Student: The target is small ribosomal subunit protein eS24, from unclassified Candidatus Bathyarchaeota.

Target sequence: MKIEIVSKKYNHLLRRREVSFEVNHEETGGTPPRFEVRKGLAAMLNADVELVYVRRMETKTGMMTAVGEANAYDSFEQAKLIEPEYVIARNAPPGKPKERGE

Starting minibinder: SYEAKLREFRRRMLIVLRRALVALKGIYENSGKTEEGKEMFNIISQELLDFLEFIKRDKGIIDPLYSEFVREFKAAKTMKEKIEVIERYVKKLQ

Modelled complex:
């Protein structure tokens, strides 16, 4: 899996980094799980994974490239205030305990 | 239901308008005459418009209050006028 950040800008009102990215999964042959992309983005952004939220990721059938958008917040409190709950739920890792204030 | 979606859209609009109001008032009062303050005011103003457009598109909402806000906010020429537009729409949405 190879991730490229296509654009990155800081949103001062929402206190978050807004990124557009592409994932090349040519070598793996399958669409990467959302959580794996989330971890990769966090590493590239030098951010805690819990602050990064993948909003959209689209892979066309038969394509080796996914395109997507993600937000990396300054704090978890800011993320809870702004991100829709369904986005937060989609980014939760399977089986990971939910922790308040993390 | 459409009514639930509209209610949620307006709730999120109110939240972000309140944040913008605090931020823009602070800039206006503390650094509104500096080039740095003017630049930041414009950046946050555009970020507000971009976010509202995003959540409107995301939900497929048609809301006269949103449309009126955007029109009035864009038409306002001074920092003080833009702040006053936000204040009016926060009051309407409460």
């Amino acid at each position: 899996m190879k991730i490229e950040i296509v654009s990155k800008k800081y949103n001062h009102l929402l206190r978050r980094r807004e990124v557009s990215f592409e994932v090349n999964h040519e070598e793996t042959g399958g669409t990467p799980p959302r959580f794996e992309v989330r971890k990769g983005l966090a590493a590239m952004l030098n951010a805690d994974v819990e602050l990064v939220y993948v909003r959209r990721m689209e892979t066309k059938t038969g394509m080796m490239t996914a395109v997507g958008e993600a937000n990396a917040y300054d704090s978890f409190e800011q993320a809870k205030l702004i991100e829709p709950e369904y986005v937060i739920a989609r980014n939760a890792p399977p089986g990971k305990p939910k922790e308040r204030g993390e | 239901s459409y009514e639930a979606k509209l209610r949620e859209f307006r709730r999120r609009m109110l939240i972000v308008l309140r944040r913008a109001l605090v931020a823009l008032k602070g800039i206006y009062e503390n650094s509104g005459k500096t080039e740095e303050g003017k630049e930041m005011f414009n950046i946050i103003s555009q970020e507000l418009l971009d976010f509202l457009e995003f959540i409107k598109r995301d939900k497929g909402i048609i809301d006269p209050l949103y449309s009126e806000f955007v029109r009035e906010f864009k038409a306002a020429k001074t920092m003080k006028e833009k702040i006053e537009v936000i204040e009016r729409y926060v009051k309407k949405l409460q």

Tutor: All structures and binding changes here are computed predictions for each variant, not measurements.

Student: Is R12F+M40D in the binder likely to harm binding?

Tutor: Yes, it is predicted to be harmful. In the starting design, binder R12 on helix 1 hydrogen-bonds to the backbone of target I82 and rests against P84, while binder M40 on helix 2 lies against target H12. The mutant cannot be placed reliably on the target. Losing either set of contacts could be responsible.

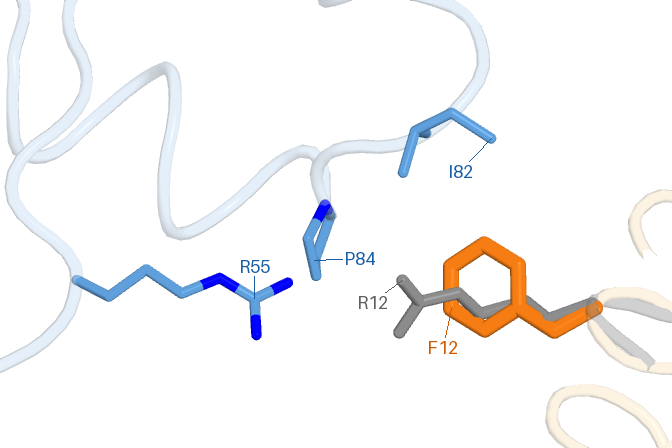
R12F overlaid on the starting pose, with the old side chain gray, the new one orange, and target R55, I82 and P84 blue. Here and below, any dashes link polar atoms that lie close in one sampled model; the text goes by what most predictions agree on, which may be fewer bonds.

Student: Evaluate the effect of D58V on affinity.

Tutor: No discernible effect is predicted. Binder D58 on helix 2 hydrogen-bonds to target Y86, whereas valine makes no lasting contact, so that bond seems dispensable here. The starting design remains the current lead.

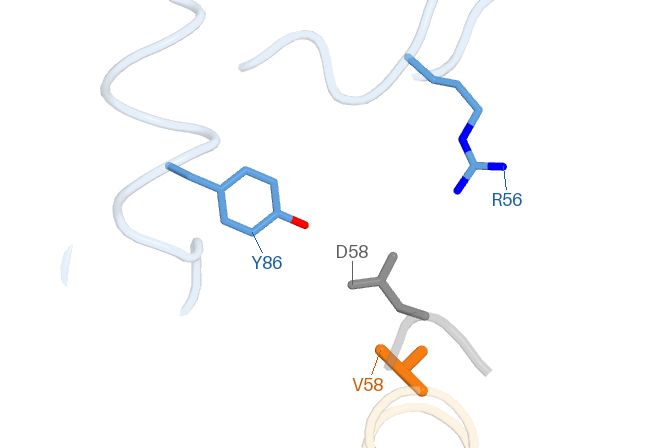
D58V with target R56 and Y86.

Student: Frankly, is A20I+D58N bad news for binding?

Tutor: Yes, predicted binding suffers. Binder A20 on helix 1 just grazes target L13, and the mutant has no dependable bound structure. Since position 58 tolerates valine, I suspect isoleucine is too bulky at 20, but the edits are not separated.

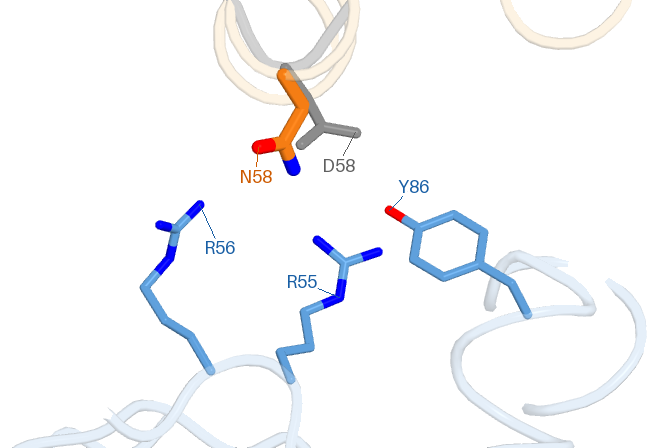
D58N overlaid on the starting pose, with target R55, R56 and Y86.

Student: Is E47R+D50T likely to be harmful?

Tutor: Yes, weaker binding is expected. Binder E47 on helix 2 nestles against the target loop of N11, H12 and L13, hydrogen-bonding to the backbone of the last two and to the H12 side chain. Binder D50 has no regular partner. The mutant's placement is uncertain, but a long, positive arginine probably cannot replace glutamate as a hydrogen-bond acceptor.

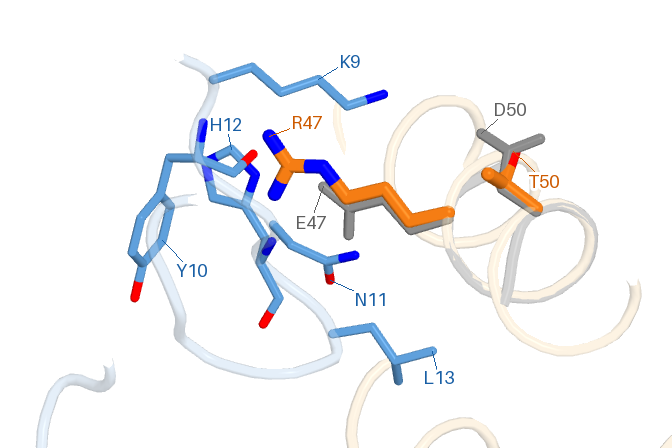
E47R+D50T overlaid on the starting pose, with target K9, Y10, N11, H12 and L13.

Student: How does E47Q affect affinity?

Tutor: Predicted affinity decreases. Glutamine has nearly the shape of glutamate, yet the hold on the target's N11 to L13 loop gives way to an uncertain placement. This suggests the charged carboxylate matters, as it generally accepts hydrogen bonds more strongly than an amide.

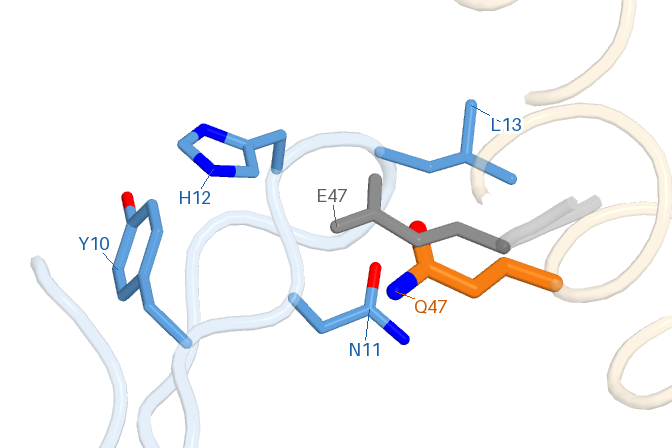
E47Q with target Y10, N11, H12 and L13.

Student: Is F51E+S67E bad news?

Tutor: No, very good news: predicted binding rises greatly, and this becomes the current lead. Binder F51 on helix 2 lies against target L14 and I82. Glutamate gives up I82, keeps L14 and adds a salt bridge to target R16, while binder D58 now also leans on target Y86. Binder position 67, on helix 3, has no persistent contact before or after. The salt bridge is thus a plausible explanation, though neither edit is isolated and both carry forward.

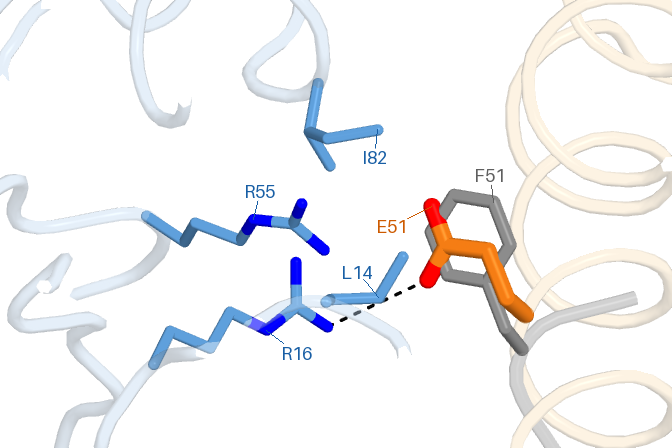
F51E with target L14, R16, R55 and I82.

Student: Is A20Y likely to hurt binding?

Tutor: Yes, it is predicted to hurt severely. The alanine only brushes target L13, and with tyrosine no convincing complex emerges. As with isoleucine earlier, the inference is that this spot lacks room for a large side chain.

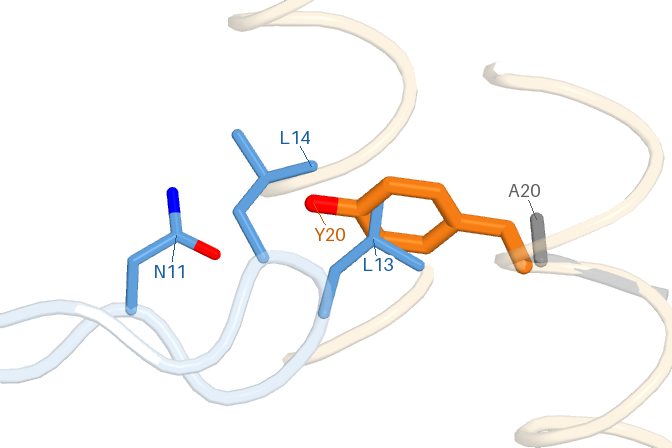
A20Y overlaid on the current lead's pose, with target N11, L13 and L14.

Student: Evaluate what E36S does to affinity.

Tutor: Computed affinity is about the same. Neither glutamate nor serine at this helix 2 position steadily touches the target, and the edit is not kept.

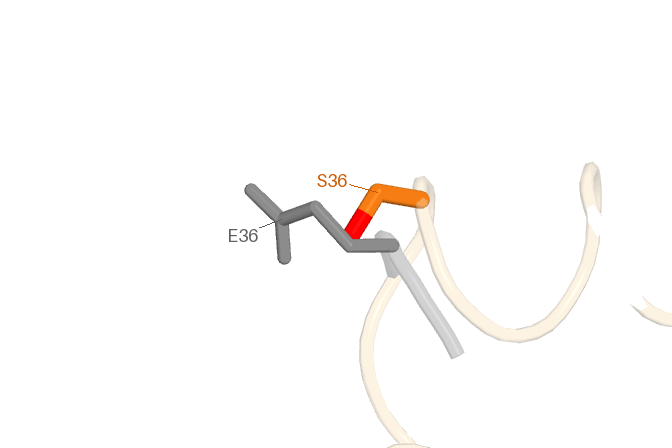
E36S, with no target residue close enough to draw.

Student: Honestly, is M40L+F54E bad news?

Tutor: Yes, modelled binding suffers badly. Leucine at 40 still touches target H12. Binder F54 on helix 2 lies against target R55 and P84, and glutamate trades that packing for a salt bridge to R55. The lost ring or leucine's different shape could be costly, and the contacts do not settle which. A new salt bridge is no guarantee of improvement.

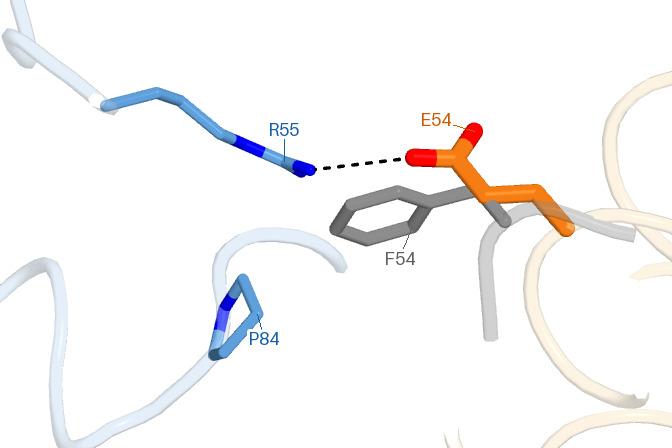
F54E with target R55 and P84.

Student: Is L48H likely to be harmful?

Tutor: Yes, very harmful, by the prediction. Binder L48 on helix 2 lightly touches target L13, and the mutant finds no reliable docking position. So light a contact hardly explains the loss, though a polar ring may fit poorly beside that leucine or disturb the binder's own packing.

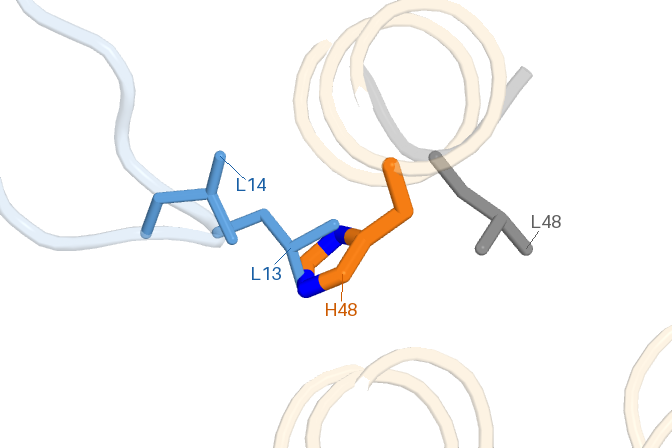
L48H overlaid on the current lead's pose, with target L13 and L14.

Student: What is the effect of R12I+E47Q on affinity?

Tutor: Affinity is predicted to decrease. Binder position 12 swaps its hydrogen bond to the target I82 backbone for contact with P84. Binder Q47 keeps the bonds to the target loop's backbone but packs only against N11. Elsewhere, binder R19, I44 and F54 lose their packing with target L81, H12 and P84, respectively. Binder E8 gains contact and a backbone hydrogen bond with target E85, which also brings like charges together. The interface seems to shift, and either edit could contribute.

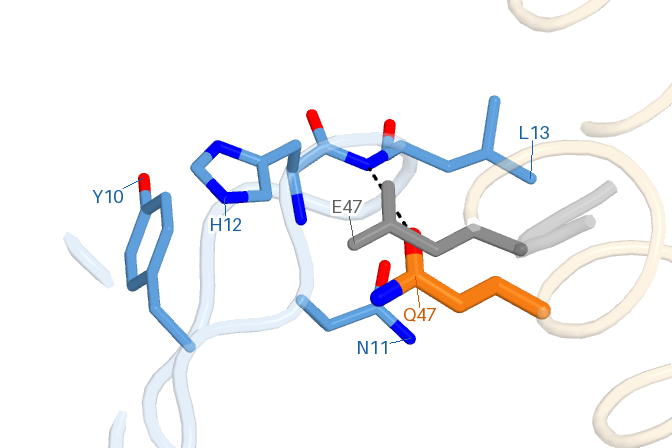
E47Q with target Y10, N11, H12 and L13.

Student: Is R12I+A20V bad news for binding?

Tutor: Yes, expected binding falls sharply. The edits remove the arginine that bonds to target I82 and add bulk beside target L13, leaving no trustworthy bound structure. The previous mutant also carries R12I and loses less, which casts suspicion on valine and fits the other enlargements at 20.

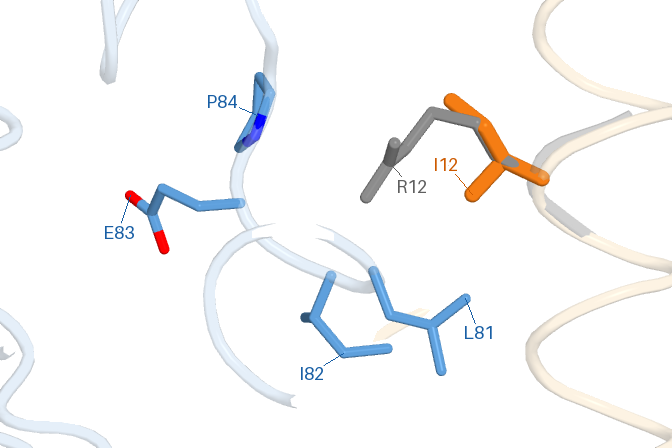
R12I overlaid on the current lead's pose, with target L81, I82, E83 and P84.

Student: Is E47Q alone likely to harm the current lead?

Tutor: Yes, binding is predicted to weaken. Glutamine still bonds to the backbone of target H12 and L13 and touches N11 and L13, but it no longer packs against H12. The same edit also sets back the starting design, so a neutral amide seems a poorer partner for this loop even when the bonds survive.

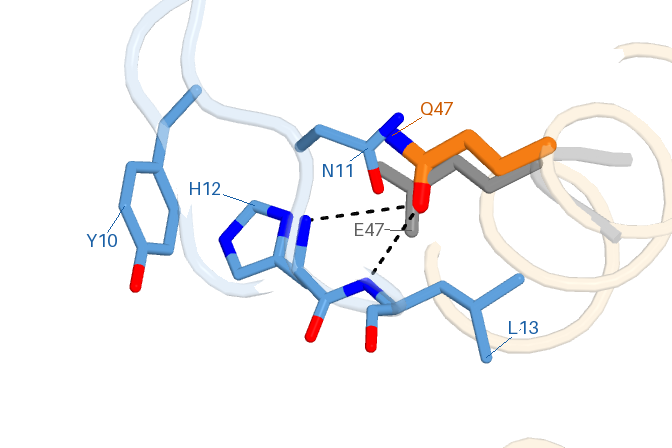
E47Q with target Y10, N11, H12 and L13.

Student: Evaluate E47K+E51R for affinity.

Tutor: Computed affinity decreases greatly. Binder E47 holds the target loop's backbone and binder E51 pairs with target R16. With both charges reversed, no clear binding mode remains. Positive side chains probably forfeit those interactions and face repulsion near target R15 and R16.

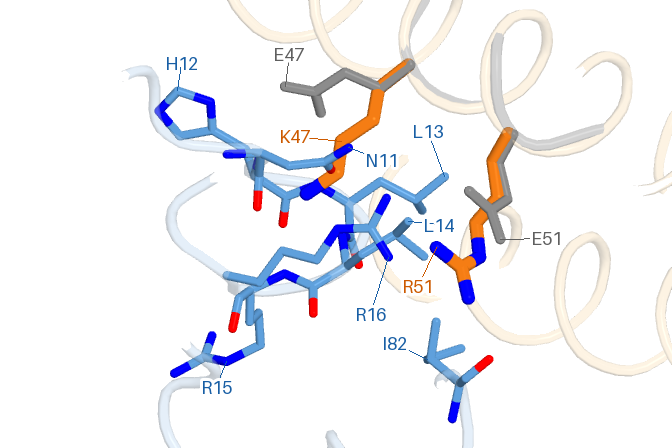
E47K+E51R overlaid on the current lead's pose, with target N11 through R16 and I82.

Student: Plainly, is K59V bad news?

Tutor: No, good news: predicted binding rises, and V59 joins E51 and E67 in the current lead. Neither lysine nor valine at this helix 2 position keeps up a target contact, and binder R12 even loses its bond to the target I82 backbone. The contacts do not explain this gain.

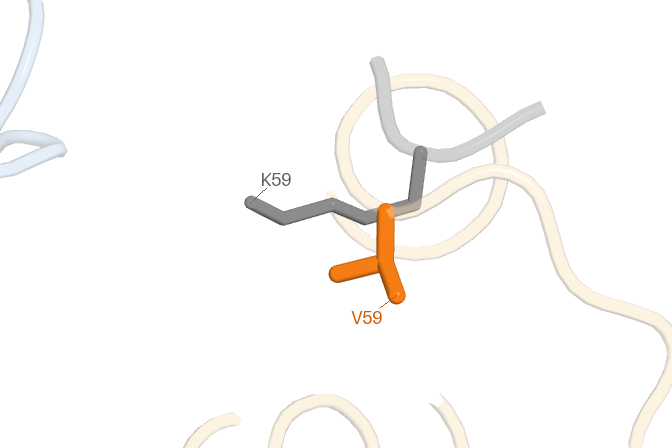
K59V, with no target residue close enough to draw.

Student: Is R19M+F54E likely to harm binding?

Tutor: No, it is predicted to be neutral, and it is not kept. Binder R19 on helix 1 hydrogen-bonds to target Q78 and touches L81, but sits near the like-charged target R15. Methionine drops the bond and the charge, and settles against target L13, L14, L81 and I82. Binder E54 replaces the ring's packing with salt bridges to target R55 and R56. The methionine may offset a cost of F54E, or both edits may be harmless.

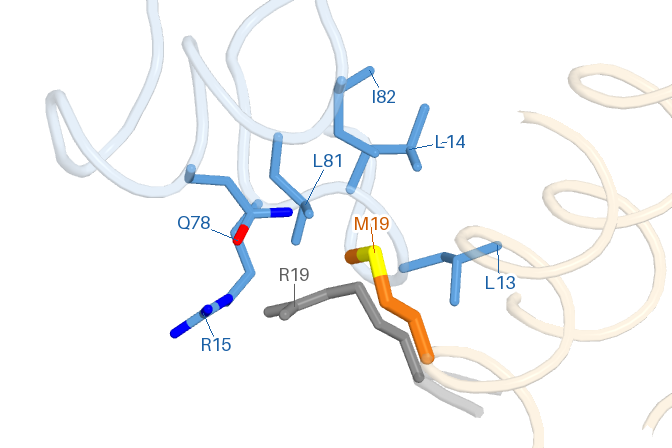
R19M with target L13, L14, R15, Q78, L81 and I82.

Student: How does E36A affect affinity?

Tutor: There is no discernible effect on modelled affinity. Alanine, like glutamate and serine here, makes no sustained target contact. The current lead stands.

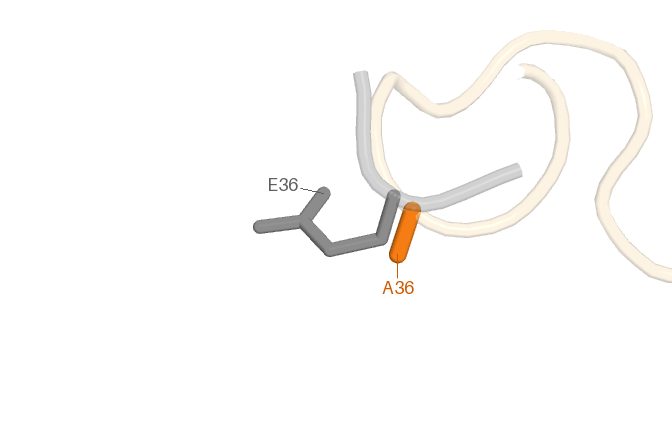
E36A, with no target residue close enough to draw.

Student: Is I44V+E51L bad news?

Tutor: Yes, predicted binding suffers heavily. Binder I44 on helix 2 presses against target H12 and L13, and valine has less reach. Leucine at 51 cannot form the salt bridge to target R16. The mutant has no well-defined placement, and both losses may matter.

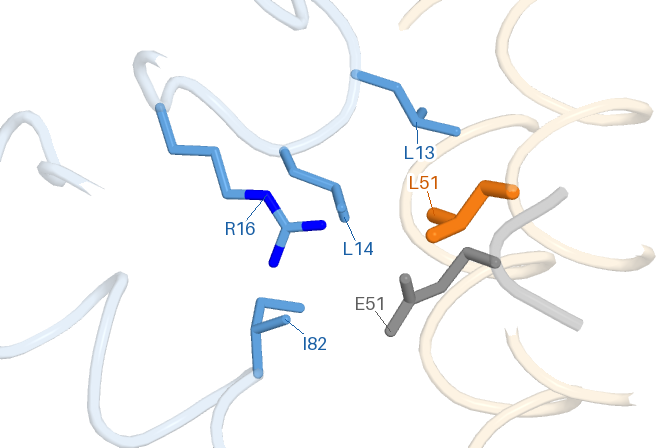
E51L with target L13, L14, R16 and I82.

Student: Which design is best overall?

Tutor: The one carrying F51E+K59V+S67E. It is predicted to bind far better than the start, with a confidently modelled interface.

Final sequence: SYEAKLREFRRRMLIVLRRALVALKGIYENSGKTEEGKEMFNIISQELLDELEFIKRDVGIIDPLYEEFVREFKAAKTMKEKIEVIERYVKKLQ

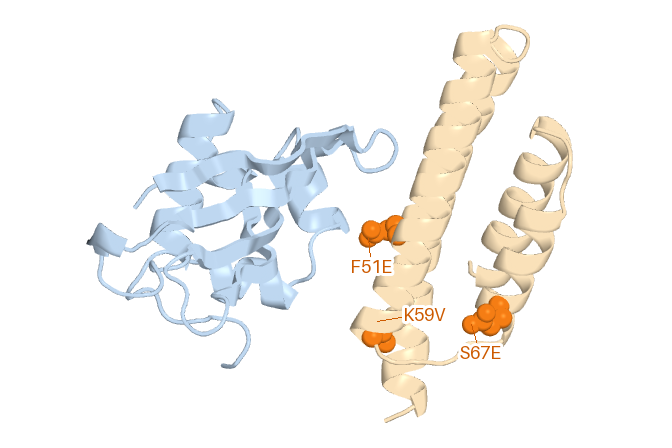
The whole final complex, with the target pale blue, the binder pale orange, and the side chains that differ from the start as orange spheres.

Student: What does this target want from a binder?

Tutor: The predictions favor two glutamates on binder helix 2, facing the target stretch from N11 to R16. Binder E47 hydrogen-bonds to the loop backbone, and binder E51 pairs with target R16 while touching L14. Around them, the favored design has hydrophobic M40, I44 and L48 covering target H12 and L13, and binder I15 and R19 against target L81. Binder F54 lies on target R55 and P84, although methionine at 19 with glutamate at 54 does about as well. Valine is preferred to lysine at binder position 59 for unclear reasons, while 36 tolerates serine or alanine, and 58 tolerates valine in the starting design.

The predictions argue against enlarging binder A20, putting histidine at 48, or replacing E47, even with glutamine. They also disfavor the mutants that lose R12, M40, I44 or E51, though that evidence comes only from paired edits.